The target is a DipZ thioredoxin-like C-terminal domain-containing protein from Corynebacterium urogenitale, possibly just one domain of it.

Target sequence: MERAQYFSNPAGEYTAGDHDFAKVDPAELHYSLEGLWVLDRQSTRTGGDGKSSVLRLNYRAARVQLVVSGRGEVQVTFGDGSTKAFPVRSDGTIDLFKEDTQQLGELALRVTGDVELYSFTFG

Starting 68-residue minibinder: MRPIEVRLEIRREELPDGEYIFLSLYIKSPGGDEYTANFRAADPEAARRLLRLMLRNGRRFIEEILAQ

Predicted complex (target, then binder):
Amino acid sequence: MERAQYFSNPAGEYTAGDHDFAKVDPAELHYSLEGLWVLDRQSTRTGGDGKSSVLRLNYRAARVQLVVSGRGEVQVTFGDGSTKAFPVRSDGTIDLFKEDTQQLGELALRVTGDVELYSFTFG
Amino acid sequence: MRPIEVRLEIRREELPDGEYIFLSLYIKSPGGDEYTANFRAADPEAARRLLRLMLRNGRRFIEEILAQ
């Protein structure tokens, strides 16, 4: 993930390498990481078997996309409890949602397989 | 009619674990809808790859505006 200023976990933990993040609720328009993650210099992937790994995002947008690479699946749970699964077959962009009007909400994201997360884009 | 605003920024910054290339794209439609994308890259080759993806998404957003 791209910027420490949007990262709600303690800023000193925003370093390349293996991490086991404690749960932190993200601030408005920020994201947070919980559980086992590997931060590379340009992307982020789950550590271990990924079962403890959660990314949380607070958003305000009509569209949220996720830029990924690798092969696996991204599962997203929205604030209303609904869950969607998105296959990742190659490098590209996943449309997590697209609405006609700006949506204020939160999502929790989990990953299975060998998927690297690069950034969210908002529309 | 207001223009479609497009801003692309590419800059180098030194962080504790090394130098990075930051990529930022901002697009604002005439109707006020905004598109933002931000990436960081550890080297120029990674930056080129991420820039290609960023611009593809940005172009799609602009094409949707122009089709309205």

The site centres on the target's strand from Y118 to G123, with R63, Q65, V67 and T93 on neighbouring strands and E2, R41 and Q42 in loops. The binder pairs its third strand with the target backbone and lays its helix alongside. All structures and binding effects here are computed, not measured. Each mutant is made from, and compared with, the template, meaning the best design so far.

## Mutant 1: D17V+T36F+R40Y

Binder D17, in a loop, grazes target R41. On the binder's third strand, T36 pairs backbones with target F122, while R40 touches target E2 and Y14 and hydrogen bonds to the backbone of target R41.

The predicted effect is strongly negative, and the starting design remains the template. No reliable pose emerges. Losing the arginine's contacts may matter, but the three changes cannot be separated.

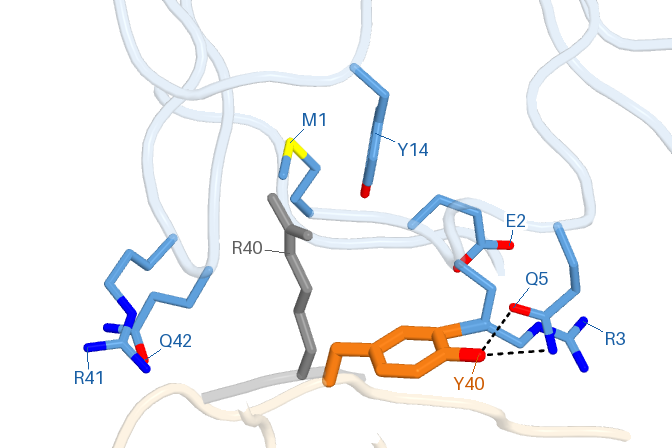
Binder R40Y near target E2, Y14, R41 and Q42, with the old side chain gray, the new one orange and target residues blue. Here and below, any dashes link polar atoms that lie close in one sampled model; the text follows the consensus of the predictions, so the two can differ.

## Mutant 2: A46T

A46, in the binder's helix, only brushes target Q42.

This mutant is predicted to bind far better and becomes the template. T46 rests against Q42 and hydrogen bonds to it, probably because threonine adds both a hydroxyl and a little bulk beside the amide. Further along the helix, binder R49 gains a salt bridge to target D91, L53 meets target G92 and F61 meets target R63, although binder F39 leaves target Y118. The whole helix may be seated better.

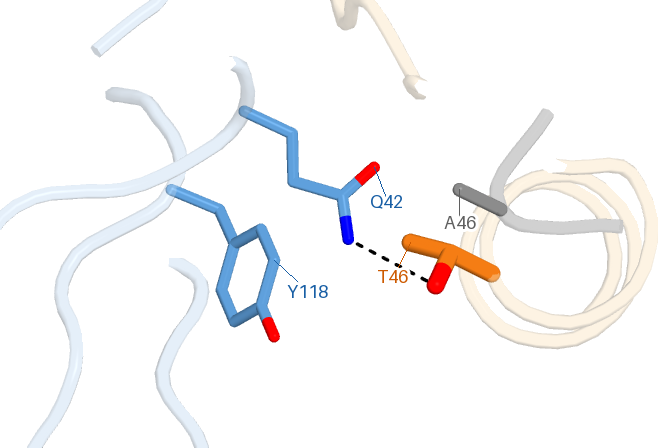
Binder A46T with target Q42 and Y118.

## Mutant 3: E19P+T36Y+A41L

Binder E19, on the second strand, hydrogen bonds through its backbone to target R41. Binder T36 pairs with target F122, and binder A41, at the end of the third strand, scarcely reaches target Q42.

The modelled interaction gets stronger, and all three changes enter the template. P19 and Y36 keep the backbone bonds. L41 lies against target Q42 and Y118, binder F39 and T46 also reach Y118, and binder D43 gains a backbone bond to Q42, while binder Y20 loses a hydrogen bond to target R41. Better nonpolar cover of the Y118 ring is a plausible reason, though no change is tested alone.

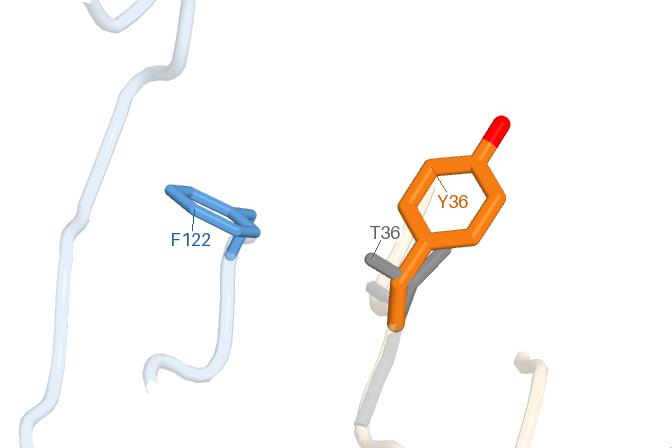
Binder T36Y with target F122.

## Mutant 4: L53I+R56L

Both positions are in the binder's helix. L53 sits against target V67 and G92, and R56 has no lasting target contact.

The pair is predicted to be advantageous and is carried into the template. I53 keeps V67 and touches target D91 instead of G92, while L56 stays off the target. Binder N38 also picks up target E2. Isoleucine's branched shape may fit this spot better, or L56 may act through the helix itself.

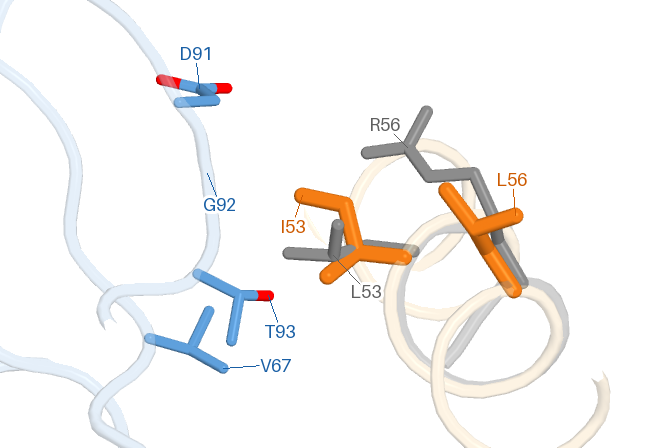
Binder L53I+R56L with target V67, D91, G92 and T93.

## Mutant 5: M54Q+R59A

Neither M54 nor R59, both in the binder's helix, touches the target consistently.

The mutant is predicted to bind much worse, so the template stays. A59 makes no contact, and Q54 skims target V67, T93 and T121. Binder Y36 gains contact with target F122, but L41 loses target Q42 and I53 loses V67. A polar amide may be poorly suited to this partly nonpolar patch.

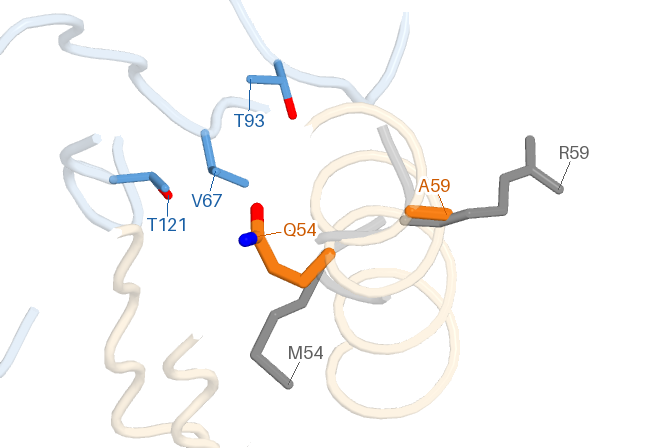
Binder M54Q+R59A with target V67, T93 and T121.

## Mutant 6: R59A

The helix change R59A is now made alone, removing a binder arginine with no regular target partner.

It is predicted to be tolerated, without gain, and is not kept. A59 is also clear of the target, which points to M54Q as the trouble in mutant 5.

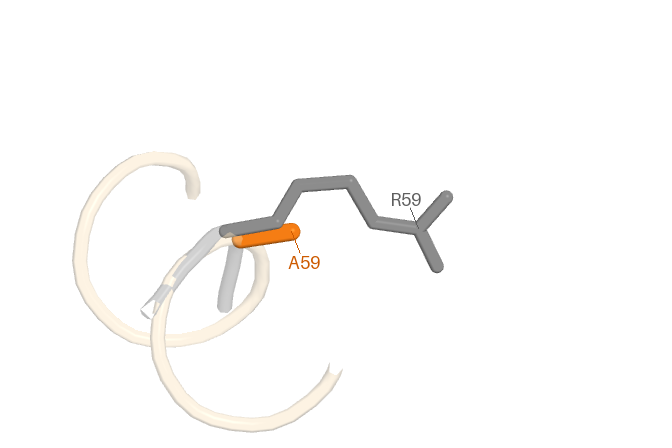
Binder R59A, with no target residue near enough to draw.

## Mutant 7: R11Y+Y35Q

R11, on the binder's first strand, has no persistent contact in the template. Y35, on its third strand, lies against target R63 and T121 and hydrogen bonds to target Q65.

Together the changes are predicted to be very damaging, and both are dropped. The binder's placement becomes uncertain, so there are no new contacts to explain the result.

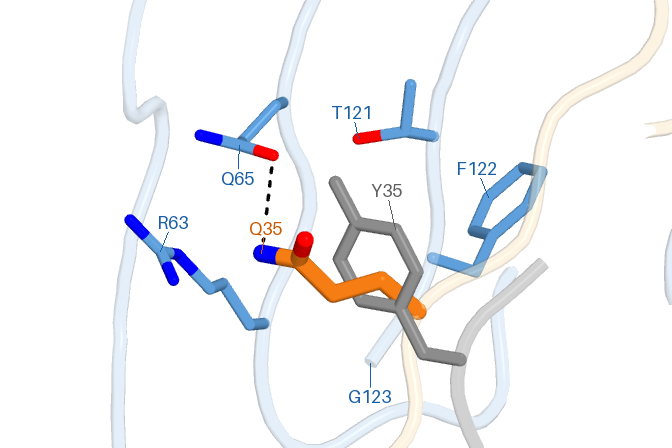
Binder Y35Q with target R63, Q65 and T121.

## Mutant 8: Y35Q

Here only binder Y35 changes, the ring that touches target R63, Q65 and T121.

Predicted binding is about the same, and the template is unchanged. Q35 keeps only T121. Binder N57 moves its hydrogen bond from target T93 to Q65, I53 shifts from target V67 to G92, and binder R60 forms a salt bridge with target D95. These adjustments may make up for the ring. The result in mutant 7 therefore seems to come from R11Y or from the combination.

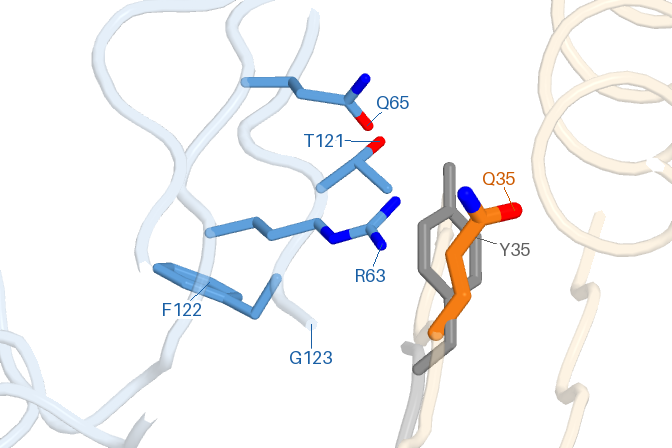
Binder Y35Q beside target R63, Q65 and T121.

## Mutant 9: Y35Q+A37Q

Binder Y35 touches target R63, Q65 and T121, and A37, on the same face of the strand, also touches T121.

The predicted effect is neutral, and neither change is adopted. Both glutamines contact T121, and binder N57 again leaves target T93 for Q65. There appears to be room for a longer polar side chain at 37, though it earns nothing.

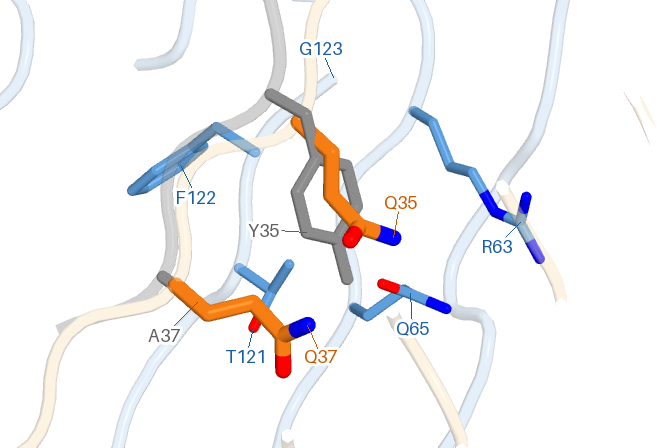
Binder Y35Q+A37Q with target R63, Q65 and T121.

## Mutant 10: S24E+M54Q

S24, on the binder's second strand, and M54, in its helix, both lack stable target contacts.

The modelled interaction gets much weaker, and the template stands. E24 stays off the target, while Q54 brushes target V67 and T121. Binder L41 and I53 lose target Q42 and V67 respectively, and Y35 loses target R63. The resemblance to mutant 5 casts suspicion on the shared M54Q.

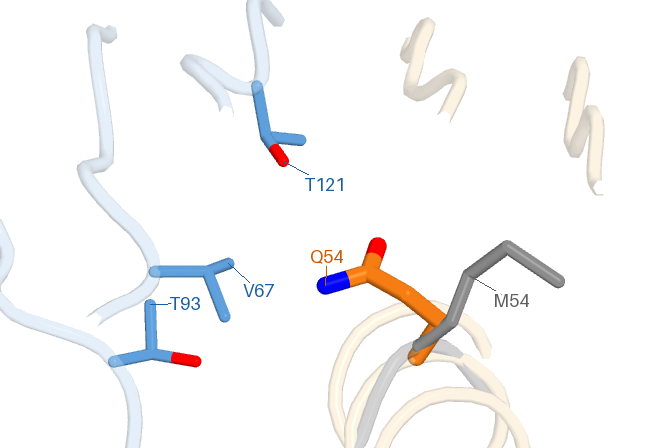
Binder M54Q with target V67, T93 and T121.

## Mutant 11: M54Q

This mutant replaces only binder M54, which has no steady partner on the target.

It is predicted to bind far worse and is discarded. Q54 lightly touches target V67, T93 and T121, while binder I53 loses V67 and N38 loses target E2. M54Q is thus enough to account for mutants 5 and 10. Losing the I53 contact is unlikely to be the whole reason, since mutant 8 loses it too. Methionine may support the nonpolar layer between the binder's helix and sheet, where an amide would be costly to bury.

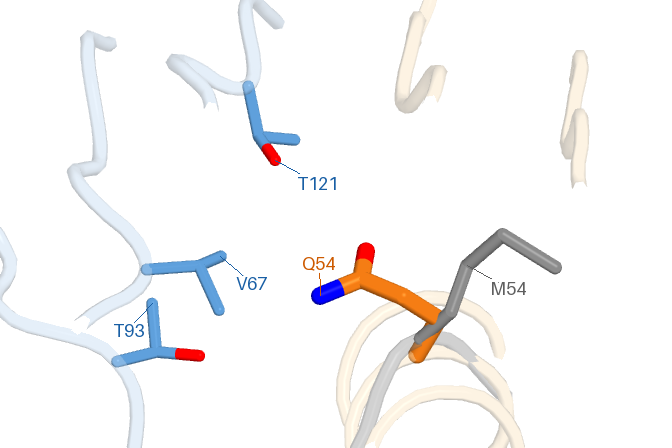
Binder M54Q near target V67, T93 and T121.

## Mutant 12: P19E+E34Y+N57Q

Binder P19 makes a backbone bond to target R41, and E34, on the third strand, grazes target F122 and G123. In the helix, N57 touches and hydrogen bonds to target T93.

The modelled interaction hardly changes, so the template is retained. E19 keeps the backbone bond. Y34 lies against target Q102 and F122 and hydrogen bonds to the backbone of target R60, while Q57 bonds to target T121. However, binder Y35 loses its three contacts, and binder R60 nears the like-charged target R63. Gains and losses probably cancel.

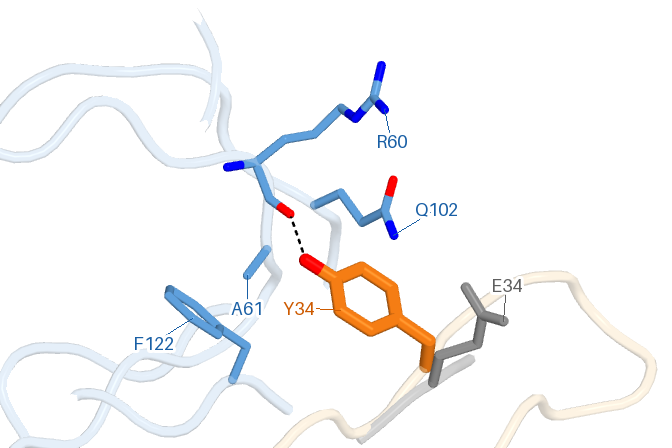
Binder E34Y with target R60, A61, Q102 and F122.

## Mutant 13: Y20V+E34K+R49L

Binder Y20, on the second strand, rests against target R41. E34 skims target F122 and G123, and R49, in the helix, forms a salt bridge with target D91.

The set is predicted to be highly damaging and is left out. V20 hardly reaches R41, K34 remains marginal, and L49 touches D91 without being able to balance its charge. Binder Y35 also loses target R63 and Q65. The missing salt bridge and the missing ring against the arginine are both plausible causes.

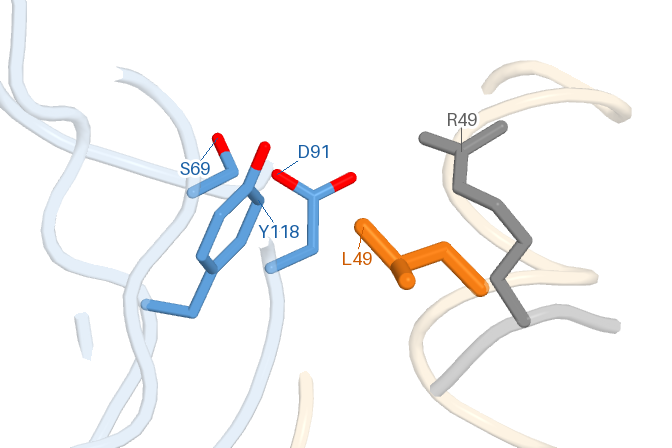
Binder R49L with target S69, D91 and Y118.

## Mutant 14: E34K

This reverses the charge of binder E34, which makes only glancing contact with target F122 and G123.

The predicted effect is negligible, and the template keeps E34. Lysine is equally peripheral, so charge seems unimportant here. That leaves Y20V, R49L or both as the likely source of the loss in mutant 13.

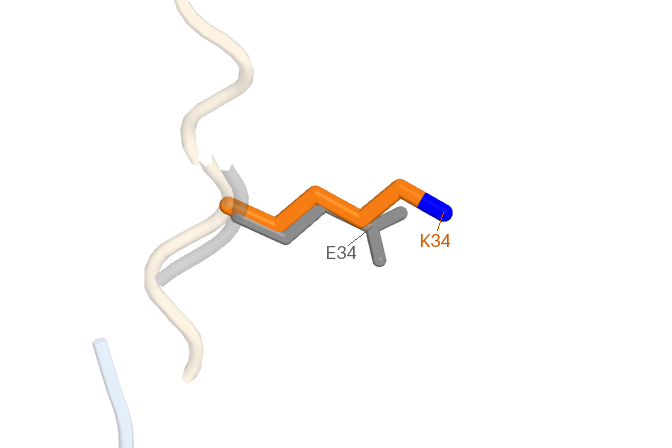
Binder E34K, with no target residue close enough to show.

## Mutant 15: D17M+Y20R+Y35L

In the template, binder D17 makes a backbone bond to target R41, and Y20 lies against the same arginine. Binder Y35 contacts target R63, Q65 and T121.

This mutant is predicted to bind much worse and is not carried forward. It has no dependable docked position. D17M+Y20R swaps an acid and a ring for a neutral and a positive side chain beside target R41, which could cause repulsion, but no single change is isolated.

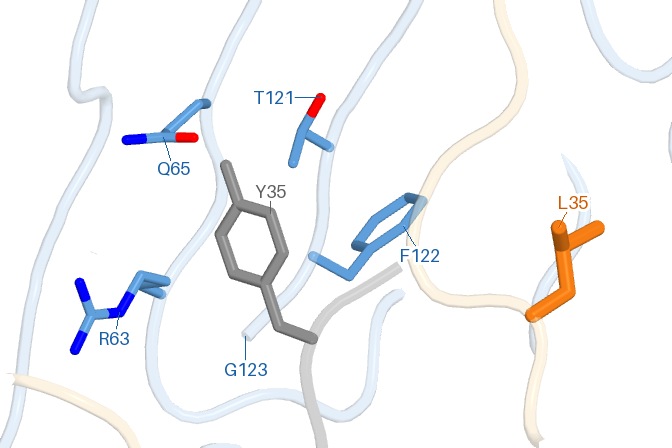
Binder Y35L, laid onto the earlier design's pose, with target R63, Q65 and T121.

## Mutant 16: S24E+Y35Q

Binder S24 has no regular target contact, whereas Y35 reaches target R63, Q65 and T121.

The pair is predicted to be tolerated but no better, and the template stays. Q35 keeps T121, with binder N57 and I53 shifting as in mutant 8. E24 touches nothing on the target and seems harmless, consistent with M54Q driving mutant 10.

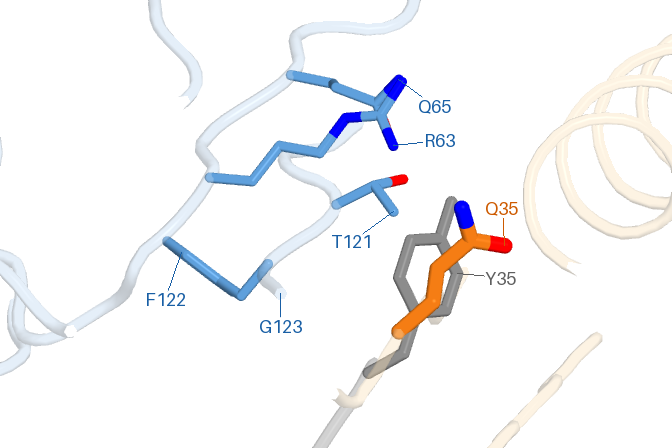
Binder Y35Q next to target R63, Q65 and T121.

## Mutant 17: P19A+L41Q+E64D

Binder P19 makes its backbone bond to target R41, and L41 covers target Q42 and Y118. E64, late in the helix, forms salt bridges with target R63 and K98.

The predicted effect is strongly negative, and the changes are rejected. A19 and D64 preserve their interactions, but Q41 trades the leucine's contacts for a hydrogen bond to the backbone of target Q42. Binder R40 loses its bond to target R41, and Y35 loses target R63 and Q65. Uncovering Y118 is a likely cost, though L41Q is not tested alone.

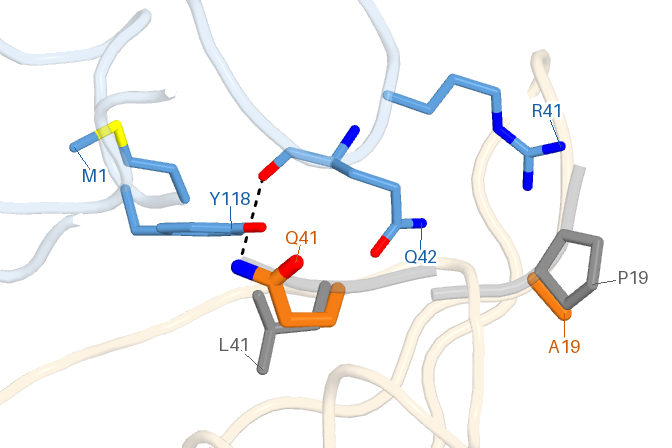
Binder L41Q+P19A with target M1, R41, Q42 and Y118.

## Final design

The best design is mutant 4, carrying E19P+T36Y+A41L+A46T+L53I+R56L. It has a confidently modelled interface and is predicted to bind far better than the start.

Final sequence: MRPIEVRLEIRREELPDGPYIFLSLYIKSPGGDEYYANFRLADPETARRLLRIMLLNGRRFIEEILAQ

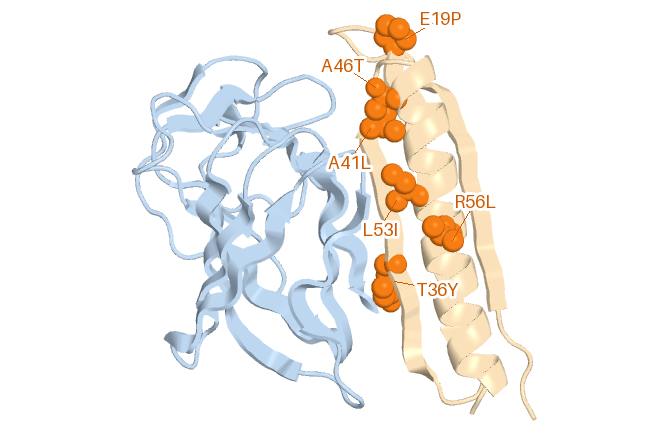
The final complex, with the target pale blue, the binder pale orange and side chains that differ from the start as orange spheres.

## What the target wants

The predictions favor a binder strand held by backbone bonds from position 36 to target F122 and from 38 to target S119. Around target V67 and Y118 they favor nonpolar side chains, here binder F39, L41, L50 and I53, with methionine nearby at 54. The clearest single gain is a small hydrogen-bonding residue, binder T46, against target Q42.

At the edges, the favored design puts binder R49 opposite target D91, an acid at 64 opposite target R63 and K98, and an aromatic ring at 20 against target R41, although none is tested separately. Binder positions 24, 34, 35, 37 and 59 accept the substitutions seen in the neutral mutants.

The predictions argue most firmly against glutamine at binder position 54. With less certainty, they argue against a polar residue at 41, a small or positive one at 20, loss of the charge at 49, and tyrosine in place of binder R11 or R40.